# A minibinder for a bacterial mRNA interferase, step by step

The binder covers a surface of this bacterial mRNA interferase where strands present a patch of nonpolar side chains, bordered by loops rich in arginine and lysine. The starting design is a helical minibinder of 70 residues. All structures and binding outcomes here are computational estimates, and none has been measured.

Target: MKRGEVWWVNFDPSIGGEIQKQRPAIIVSNDASNQYLNRLQVIPLTSRVDRVYPSEAVIRINRRQSKAMADQLTTVSKKRLVNRMGKLSGSDLAKVEHAIMIQLGLMEIPQ

Starting binder: SEEEIQSLFMFVGDPDMTKEESVADIREIEREFGLSEERIREGMRLRLSITSDPEQRRLISEALEEYLAS

Modelled complex:
């Protein structure tokens, strides 16, 4: 389980506006943390790419397009990770990193 | 590879999509990657093997059935 890998993740149970169901998600926590902790941070993916907010990034996995939703950045137990689906390119991971910084208020939203 | 084939179908049964959109996705994958029906069945079986949510399993199964009937 390494940073930039995409895994099938079970997000249920969830409440309110939290991400739900089983979805692919990108591991975005650092690899030292990923190695030593029983939990990691992920960003879920959706196939809906018709509108992309500043805290979202369009990426490709095995030539299939999807959207990373940095507003759904969350900590999950490693027990929620079901199966590895692939790995992002370095350029696509950089897009996700940019979206995270926007979502967390670490970067100004372009006007 | 099994990982590569499985990942092609990772959004079939996406909670944000209808069954019709999932069937269209299967047809797009077939066309774009030149897959045989046998490879599609294999990829969908693998996709289903990792899905535990009953609603998603039902949607995936129904989308495959509709694709095969067409």
């Amino acid at each position: 389980m390494k940073r930039g890998e995409v895994w099938w993740v079970n997000f249920d149970p969830s409440i309110g506006g939290e991400i739900q169901k089983q979805r692919p998600a990108i591991i975005v926590s650092n690899d030292a943390s990923n190695q030593y902790l029983n939990r990691l941070q992920v960003i879920p993916l959706t196939s809906r790419v018709d509108r992309v907010y500043p805290s979202e990034a369009v990426i490709r996995i095995n030539r299939r397009q999807s959207k990373a939703m940095a507003d759904q950045l969350t900590t999950v137990s490693k027990k929620r990770l079901v199966n590895r689906m692939g790995k992002l390119s370095g350029s696509d991971l950089a897009k996700v990193e940019h979206a995270i910084m926007i979502q967390l208020g670490l970067m100004e939203i372009p006007q | 590879s099994e990982e590569e084939i499985q990942s092609l179908f990772m959004f079939v049964g996406d909670p944000d999509m209808t069954k019709e959109e999932s069937v269209a996705d299967i047809r797009e994958i077939e066309r774009e990657f030149g897959l045989s029906e046998e490879r599609i069945r294999e990829g969908m079986r693998l996709r289903l093997s990792i899905t535990s949510d009953p609603e998603q399993r039902r949607l995936i199964s129904e989308a495959l059935e509709e694709y095969l009937a067409s």

Each step substitutes binder residues in the template, meaning the best design so far, and is compared with it.

## Step 1: Phe33 to valine

Valine in place of Phe33 leaves predicted binding about the same. The phenylalanine, in helix 2, lies against the target's Arg63 and Arg64, whereas valine only grazes Arg63. That packing appears dispensable here, and the template is unchanged.

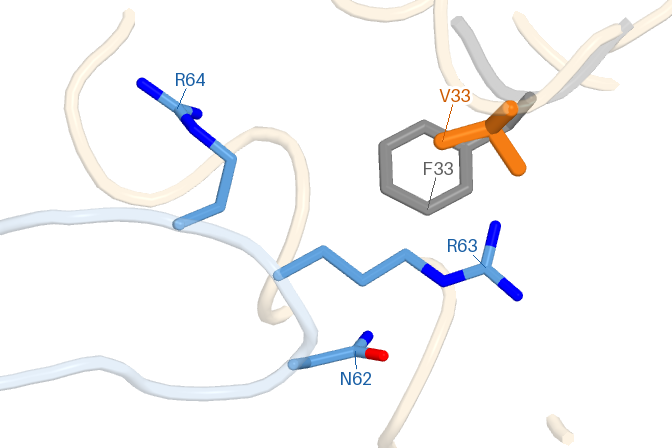
Valine in place of Phe33 beside target Arg63 and Arg64, with the old side chain gray, the new one orange and target residues blue. Each close-up shows one of several predicted models, with close polar atoms joined by dashes; some don't hold up in repeat predictions, and the text doesn't count them.

## Step 2: Phe33 to glutamine

With glutamine in place of Phe33, no real change in affinity is expected. Glutamine makes no lasting target contact, and the binder's Leu8 stops packing against target Arg64. The position evidently tolerates a polar side chain too. The template stays.

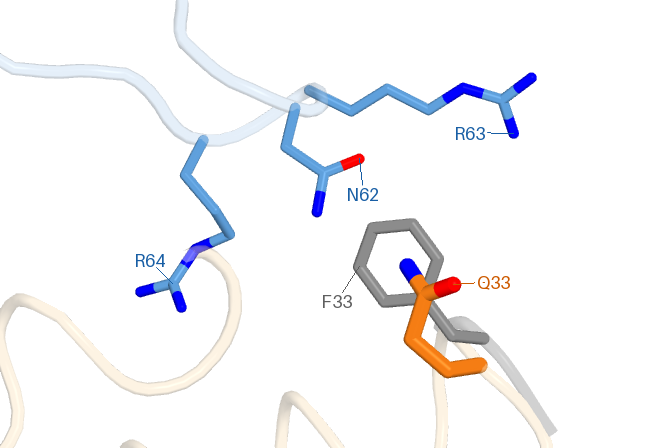
Glutamine in place of Phe33, near target Asn62, Arg63 and Arg64.

## Step 3: Phe11 to isoleucine, Ile60 to phenylalanine

Isoleucine in place of Phe11, with phenylalanine in place of Ile60, is predicted to impair binding. Phe11, in helix 1, nestles among the target's Pro24, Leu45, Thr46, Ser47 and Ser66, while Ile60 in helix 4 has no regular target contact. The variant cannot be placed reliably and is dropped. Losing the ring is a plausible cause, though the substitutions are not separated.

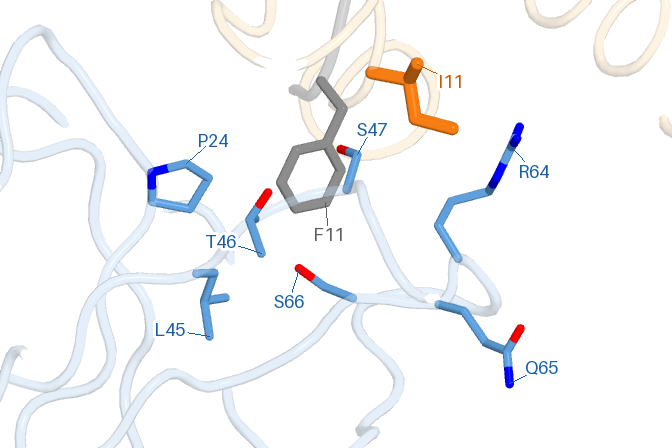
Isoleucine in place of Phe11, among target Pro24, Leu45, Thr46, Ser47 and Ser66.

## Step 4: Met10 to isoleucine, Thr51 to valine

Isoleucine in place of Met10 and valine in place of Thr51 come out level with the template in the prediction. Isoleucine keeps methionine's nonpolar contacts from helix 1 to target Pro24, Ile61 and Met85. Valine, in a loop, packs against target Trp8, which threonine only brushed, but the binder's Gln6 and Asp16 lose hydrogen bonds. Neither substitution is kept.

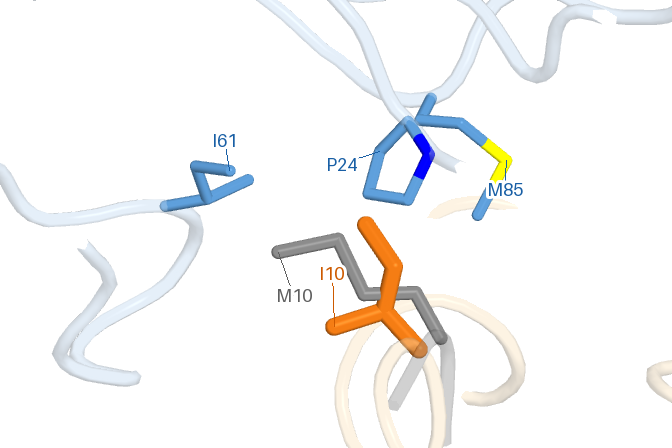
Isoleucine in place of Met10, facing target Pro24, Ile61 and Met85.

## Step 5: Ile50 to tryptophan, Ser52 to threonine

Predicted binding holds steady with tryptophan in place of Ile50 and threonine in place of Ser52. Like isoleucine, the tryptophan in helix 3 covers target Trp8, Asn83 and Met85 and hydrogen bonds to Trp8 through its backbone. Threonine retains a hydroxyl and serine's bonds to target Gln22. The extra bulk brings no apparent benefit, so the template stands.

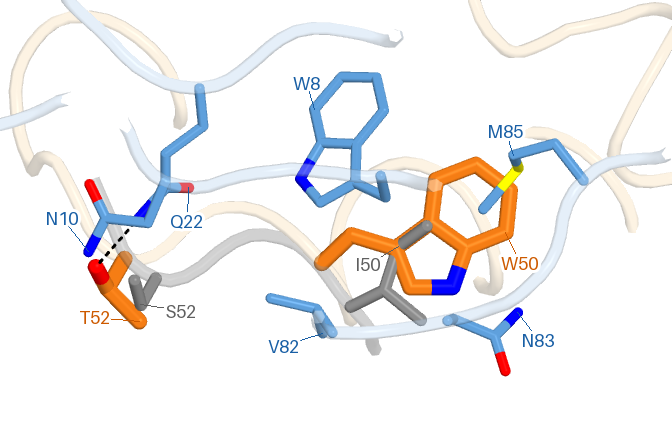
Tryptophan in place of Ile50 and threonine in place of Ser52, near target Trp8, Gln22, Asn83 and Met85.

## Step 6: Met10 to glutamate, Ser52 to proline

Glutamate in place of Met10, with proline in place of Ser52, is expected to reduce affinity sharply. No dependable binding arrangement emerges, and the pair is discarded. Either could be responsible: glutamate brings charge to a nonpolar patch, and proline lacks the hydroxyl and backbone NH that let serine hydrogen bond with target Gln22.

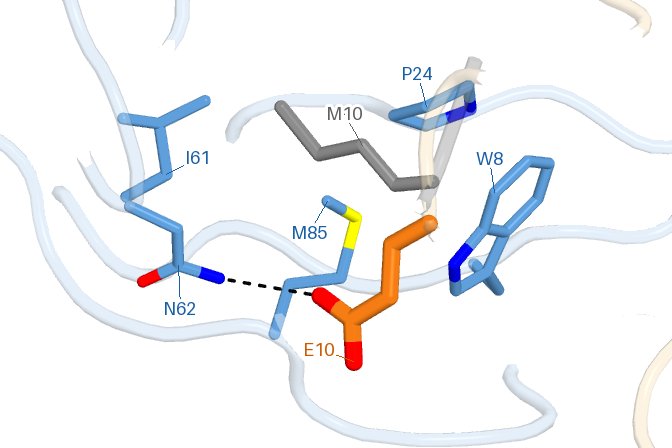
Glutamate in place of Met10, near target Pro24, Ile61 and Met85.

## Step 7: Met10 to tryptophan, Phe11 to leucine

The variant with tryptophan in place of Met10 and leucine in place of Phe11 underperforms in silico. Its position on the target is uncertain, so new contacts cannot be read. Both original residues pack around target Pro24, and the loss suggests that shape matters there as well as hydrophobicity. The template stays.

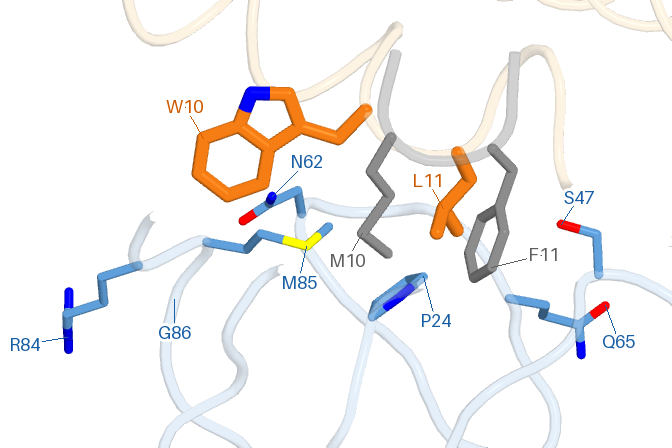
Tryptophan in place of Met10 and leucine in place of Phe11, near target Pro24, Ser47 and Met85.

## Step 8: Glu3 to valine

Valine in place of Glu3 is predicted to improve binding. The glutamate, early in helix 1, packs against target Arg84 and Met85 and forms a salt bridge with Arg84. Valine makes no persistent contact, and the binder's Gln6 and Leu8 also lose interactions, so the contacts do not explain the gain. This variant becomes the template.

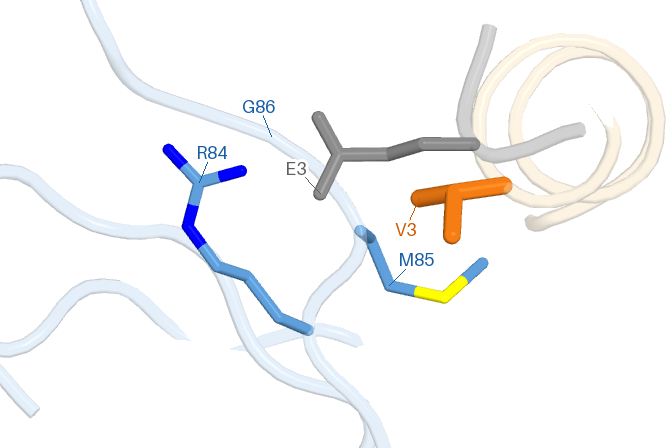
Valine in place of Glu3, beside target Arg84 and Met85.

## Step 9: Pro15 to glutamate

Glutamate in place of Pro15 comes out behind in the prediction. The loop proline rests against target Lys21 and Arg23. Glutamate forms a salt bridge with Arg23, but the binder's Asp16 loses its own, and Asp14 loses its hydrogen bonds to target Ser47. Proline's rigidity may hold these neighbors in position, and it stays.

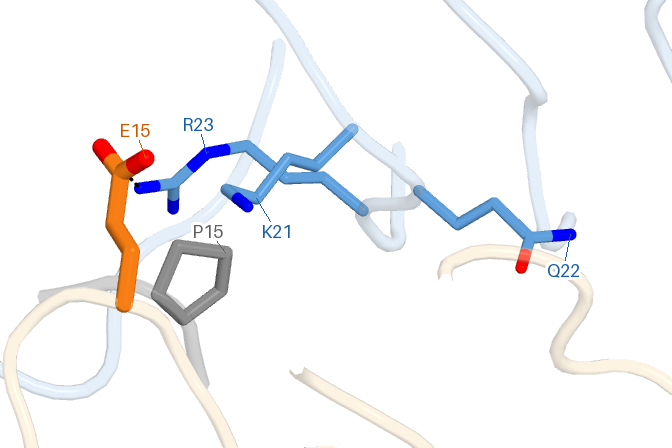
Glutamate in place of Pro15, beside target Lys21 and Arg23.

## Step 10: Asp14 to glutamate, Glu32 to aspartate

Together, glutamate in place of Asp14 and aspartate in place of Glu32 are expected to enhance affinity. The longer loop residue keeps hydrogen bonding to target Ser47 and reaches Thr46 too, although the binder's Asp16 gives up its bonds to target Thr46 and Arg23. In helix 2, Asp32 makes a backbone hydrogen bond to target Arg63, which Glu32 hardly reached. Either may help, and both enter the template.

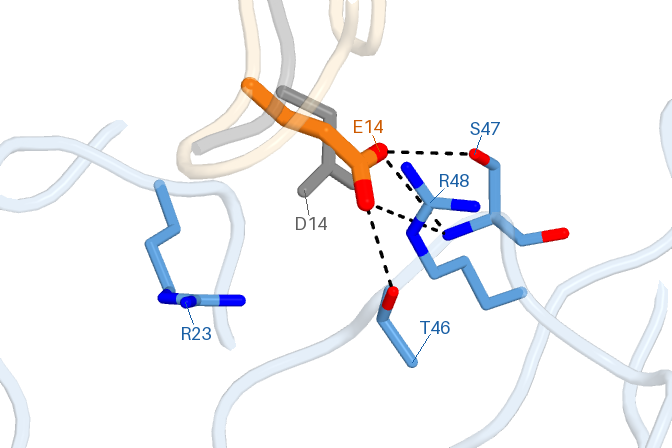
Glutamate in place of Asp14, near target Arg23, Thr46, Ser47 and Arg48.

## Step 11: Phe33 to leucine, Arg57 to lysine

Leucine in place of Phe33, with lysine in place of Arg57, is predicted to weaken binding. Leucine keeps the ring's contact with target Arg63 but not its current one with Asn62, and the binder's Ser7 and Asp32 lose backbone hydrogen bonds to that target loop. Position 57, in helix 4, has no sustained target contact either way. Given the earlier tolerance at position 33, the cause is unclear. Neither is kept.

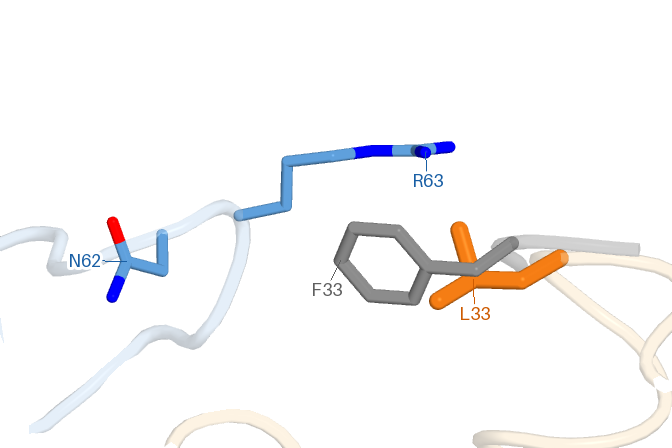
Leucine in place of Phe33, beside target Asn62 and Arg63.

## Step 12: Phe11 to tyrosine, Asp53 to serine

Tyrosine in place of Phe11 and serine in place of Asp53 together underperform in silico. Tyrosine preserves the ring's packing and adds a hydrogen bond to target Ser66. Serine, in a loop, keeps the backbone bond to target Gln22 and removes a like charge near Asp12, but loses aspartate's packing and salt bridge with Lys21. That loss may outweigh the gains, though the hydroxyl on tyrosine could also be costly. The template stands.

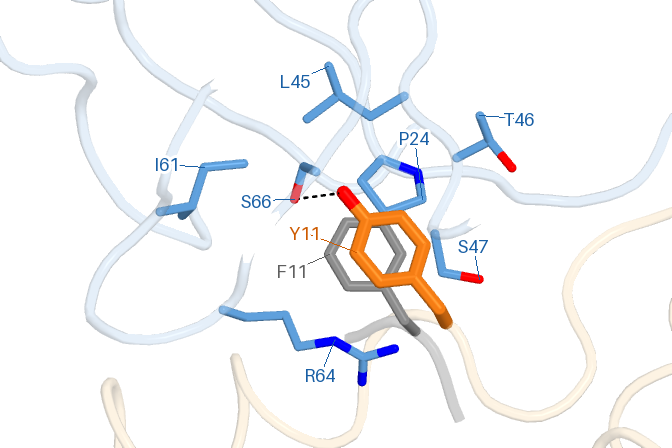
Tyrosine in place of Phe11, among target Pro24, Leu45, Thr46, Arg64 and Ser66.

## Step 13: Arg47 to glutamine

Glutamine in place of Arg47 comes out ahead in the prediction. The arginine in helix 3 lies against target Trp8, which glutamine only skims. Meanwhile, the binder's Thr51 settles against Trp8, Gln56 packs against target Lys21, and Glu14 gains a salt bridge with target Arg23. Shedding a positive charge may suit this basic surface. Gln47 joins the template.

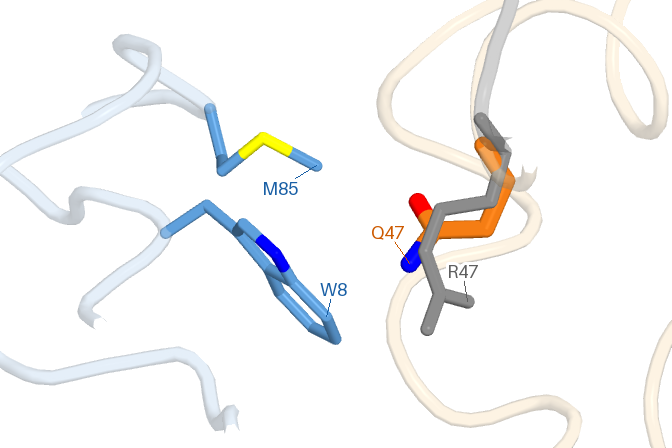
Glutamine in place of Arg47, near target Trp8 and Met85.

## Step 14: Ile29 to valine, Asp53 to asparagine

Valine in place of Ile29, with asparagine in place of Asp53, outperforms the template in silico. Valine, in helix 2, largely withdraws from target Arg64. Asparagine forfeits the salt bridge with target Lys21 but still packs against it, and hydrogen bonds to target Asp12, where aspartate faced a like charge. Relieving that repulsion is a plausible explanation, though not an isolated one. Both are carried forward.

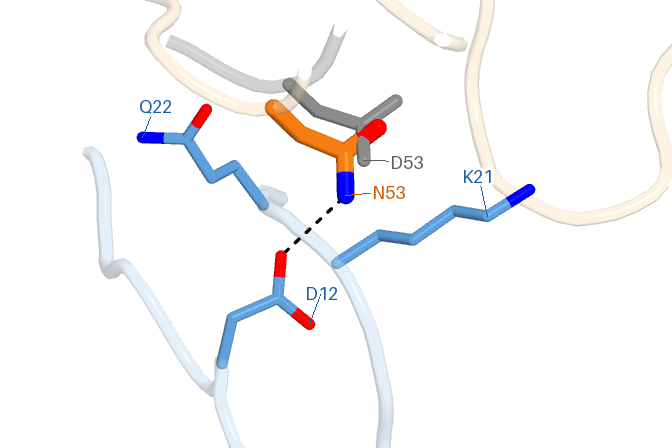
Asparagine in place of Asp53, among target Asp12, Lys21 and Gln22.

## Step 15: Phe33 to leucine, Asn53 to serine

Leucine in place of Phe33 and serine in place of Asn53 are expected to reduce affinity. Leucine touches target Arg63 as phenylalanine does. Serine keeps the backbone bond to target Gln22 but loses both Asp12 and Lys21. It may simply be too short, consistent with step 12, although leucine could contribute. The template is unchanged.

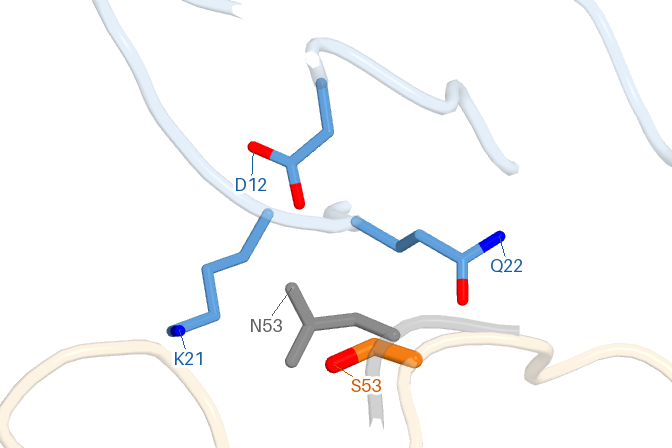
Serine in place of Asn53, near target Asp12, Lys21 and Gln22.

## Step 16: Val3 to leucine

Leucine in place of Val3 is predicted to impair binding severely. Valine by now packs against target Met85, whereas leucine only grazes Asn83 and Arg84. The binder's Phe11 also loses target Leu45 and Thr46, and Gln47 loses Trp8. The longer side chain may shift how helix 1 sits, so valine stays.

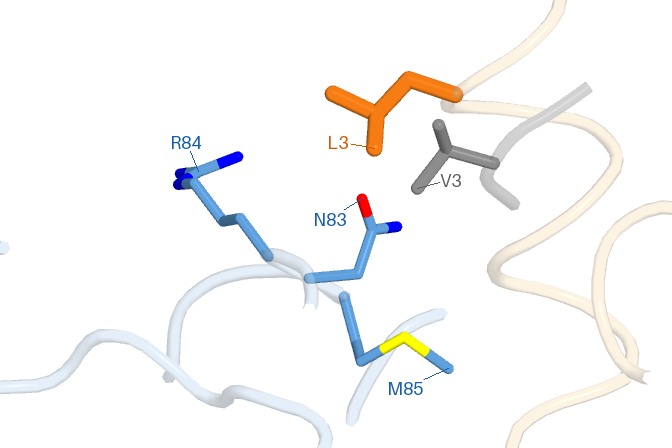
Leucine in place of Val3, near target Asn83, Arg84 and Met85.

## Step 17: Gln56 to tyrosine

Tyrosine in place of Gln56 falls far behind in the prediction. The glutamine in helix 4 packs against target Lys21 and Gln22 and hydrogen bonds to the Gln22 backbone. Tyrosine loses Lys21 and that bond, lying against Trp8 and Gln22, while the binder's Thr51 and Asn53 also lose contacts. The ring seems to disrupt this polar network and is not kept.

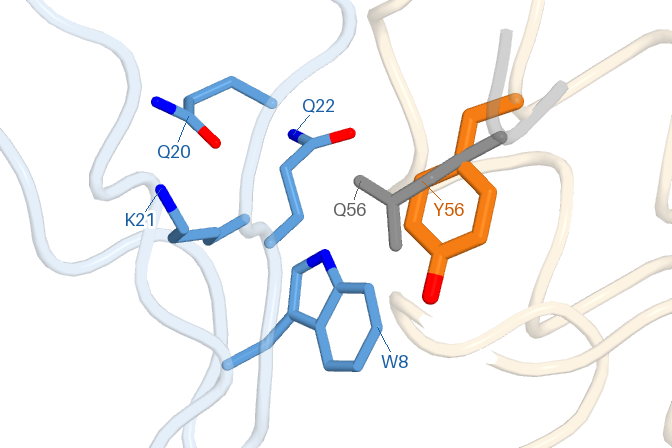
Tyrosine in place of Gln56, near target Trp8, Lys21 and Gln22.

## Step 18: Gln56 to lysine

With lysine in place of Gln56, a large drop in affinity is expected. Like tyrosine, it packs against target Trp8 and Gln22 without the bond to the Gln22 backbone, and the binder's Thr51 again leaves Trp8. Failure with such different side chains suggests that glutamine's amide and reach are what suit this site. The template stays.

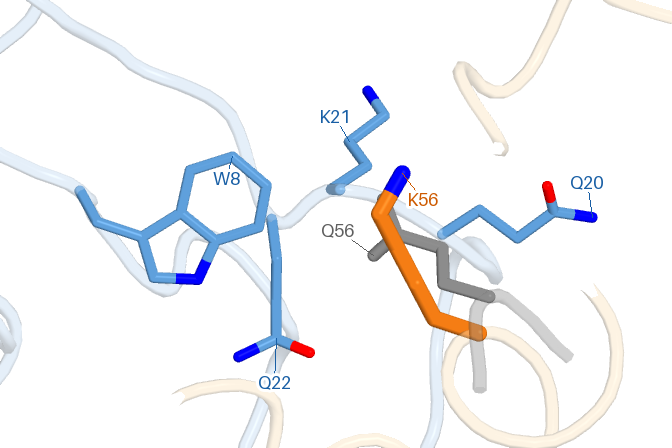
Lysine in place of Gln56, near target Trp8, Lys21 and Gln22.

## The resulting design

The best design is the template from step 14, carrying Val3, Glu14, Val29, Asp32, Gln47 and Asn53. It far outperforms the starting binder in silico, and its interface is modelled with confidence.

Final binder: SEVEIQSLFMFVGEPDMTKEESVADIREVERDFGLSEERIREGMRLQLSITSNPEQRRLISEALEEYLAS

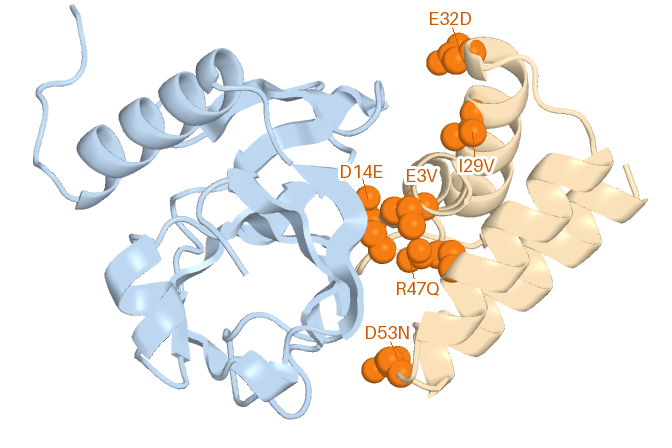
The final complex, with the target pale blue, the binder pale orange and side chains that differ from the start as orange spheres.

## What the target wants from a binder

The predictions favor a nonpolar center: Phe11 against target Pro24, Leu45 and Thr46, Met10 against Pro24, Ile61 and Met85, and Ile50 against Trp8. Isoleucine at position 10 and tryptophan at 50 appear tolerated. Every variant replacing Phe11 fares worse in the models, although each carries another substitution.

Around this center, the favored binder offers acids to the target's loops, with Glu14 at Thr46, Ser47 and Arg48, and Pro15 alongside. Its Glu21, Asp25 and Glu55 pair with target Arg48, Arg64 and Lys21, though these go untested. Near target Asp12 and Gln22, the predictions favor neutral hydrogen bonders: Ser52, Asn53 and especially Gln56. They also prefer compact valine at position 3 and uncharged glutamine at 47.

The clearest things to avoid are leucine at position 3, glutamate at 15, and tyrosine or lysine at 56. Paired substitutions also caution against charge or great bulk at 10, proline at 52 and serine at 53. Even on this basic surface, an added salt bridge need not improve predicted binding when it costs neighboring contacts.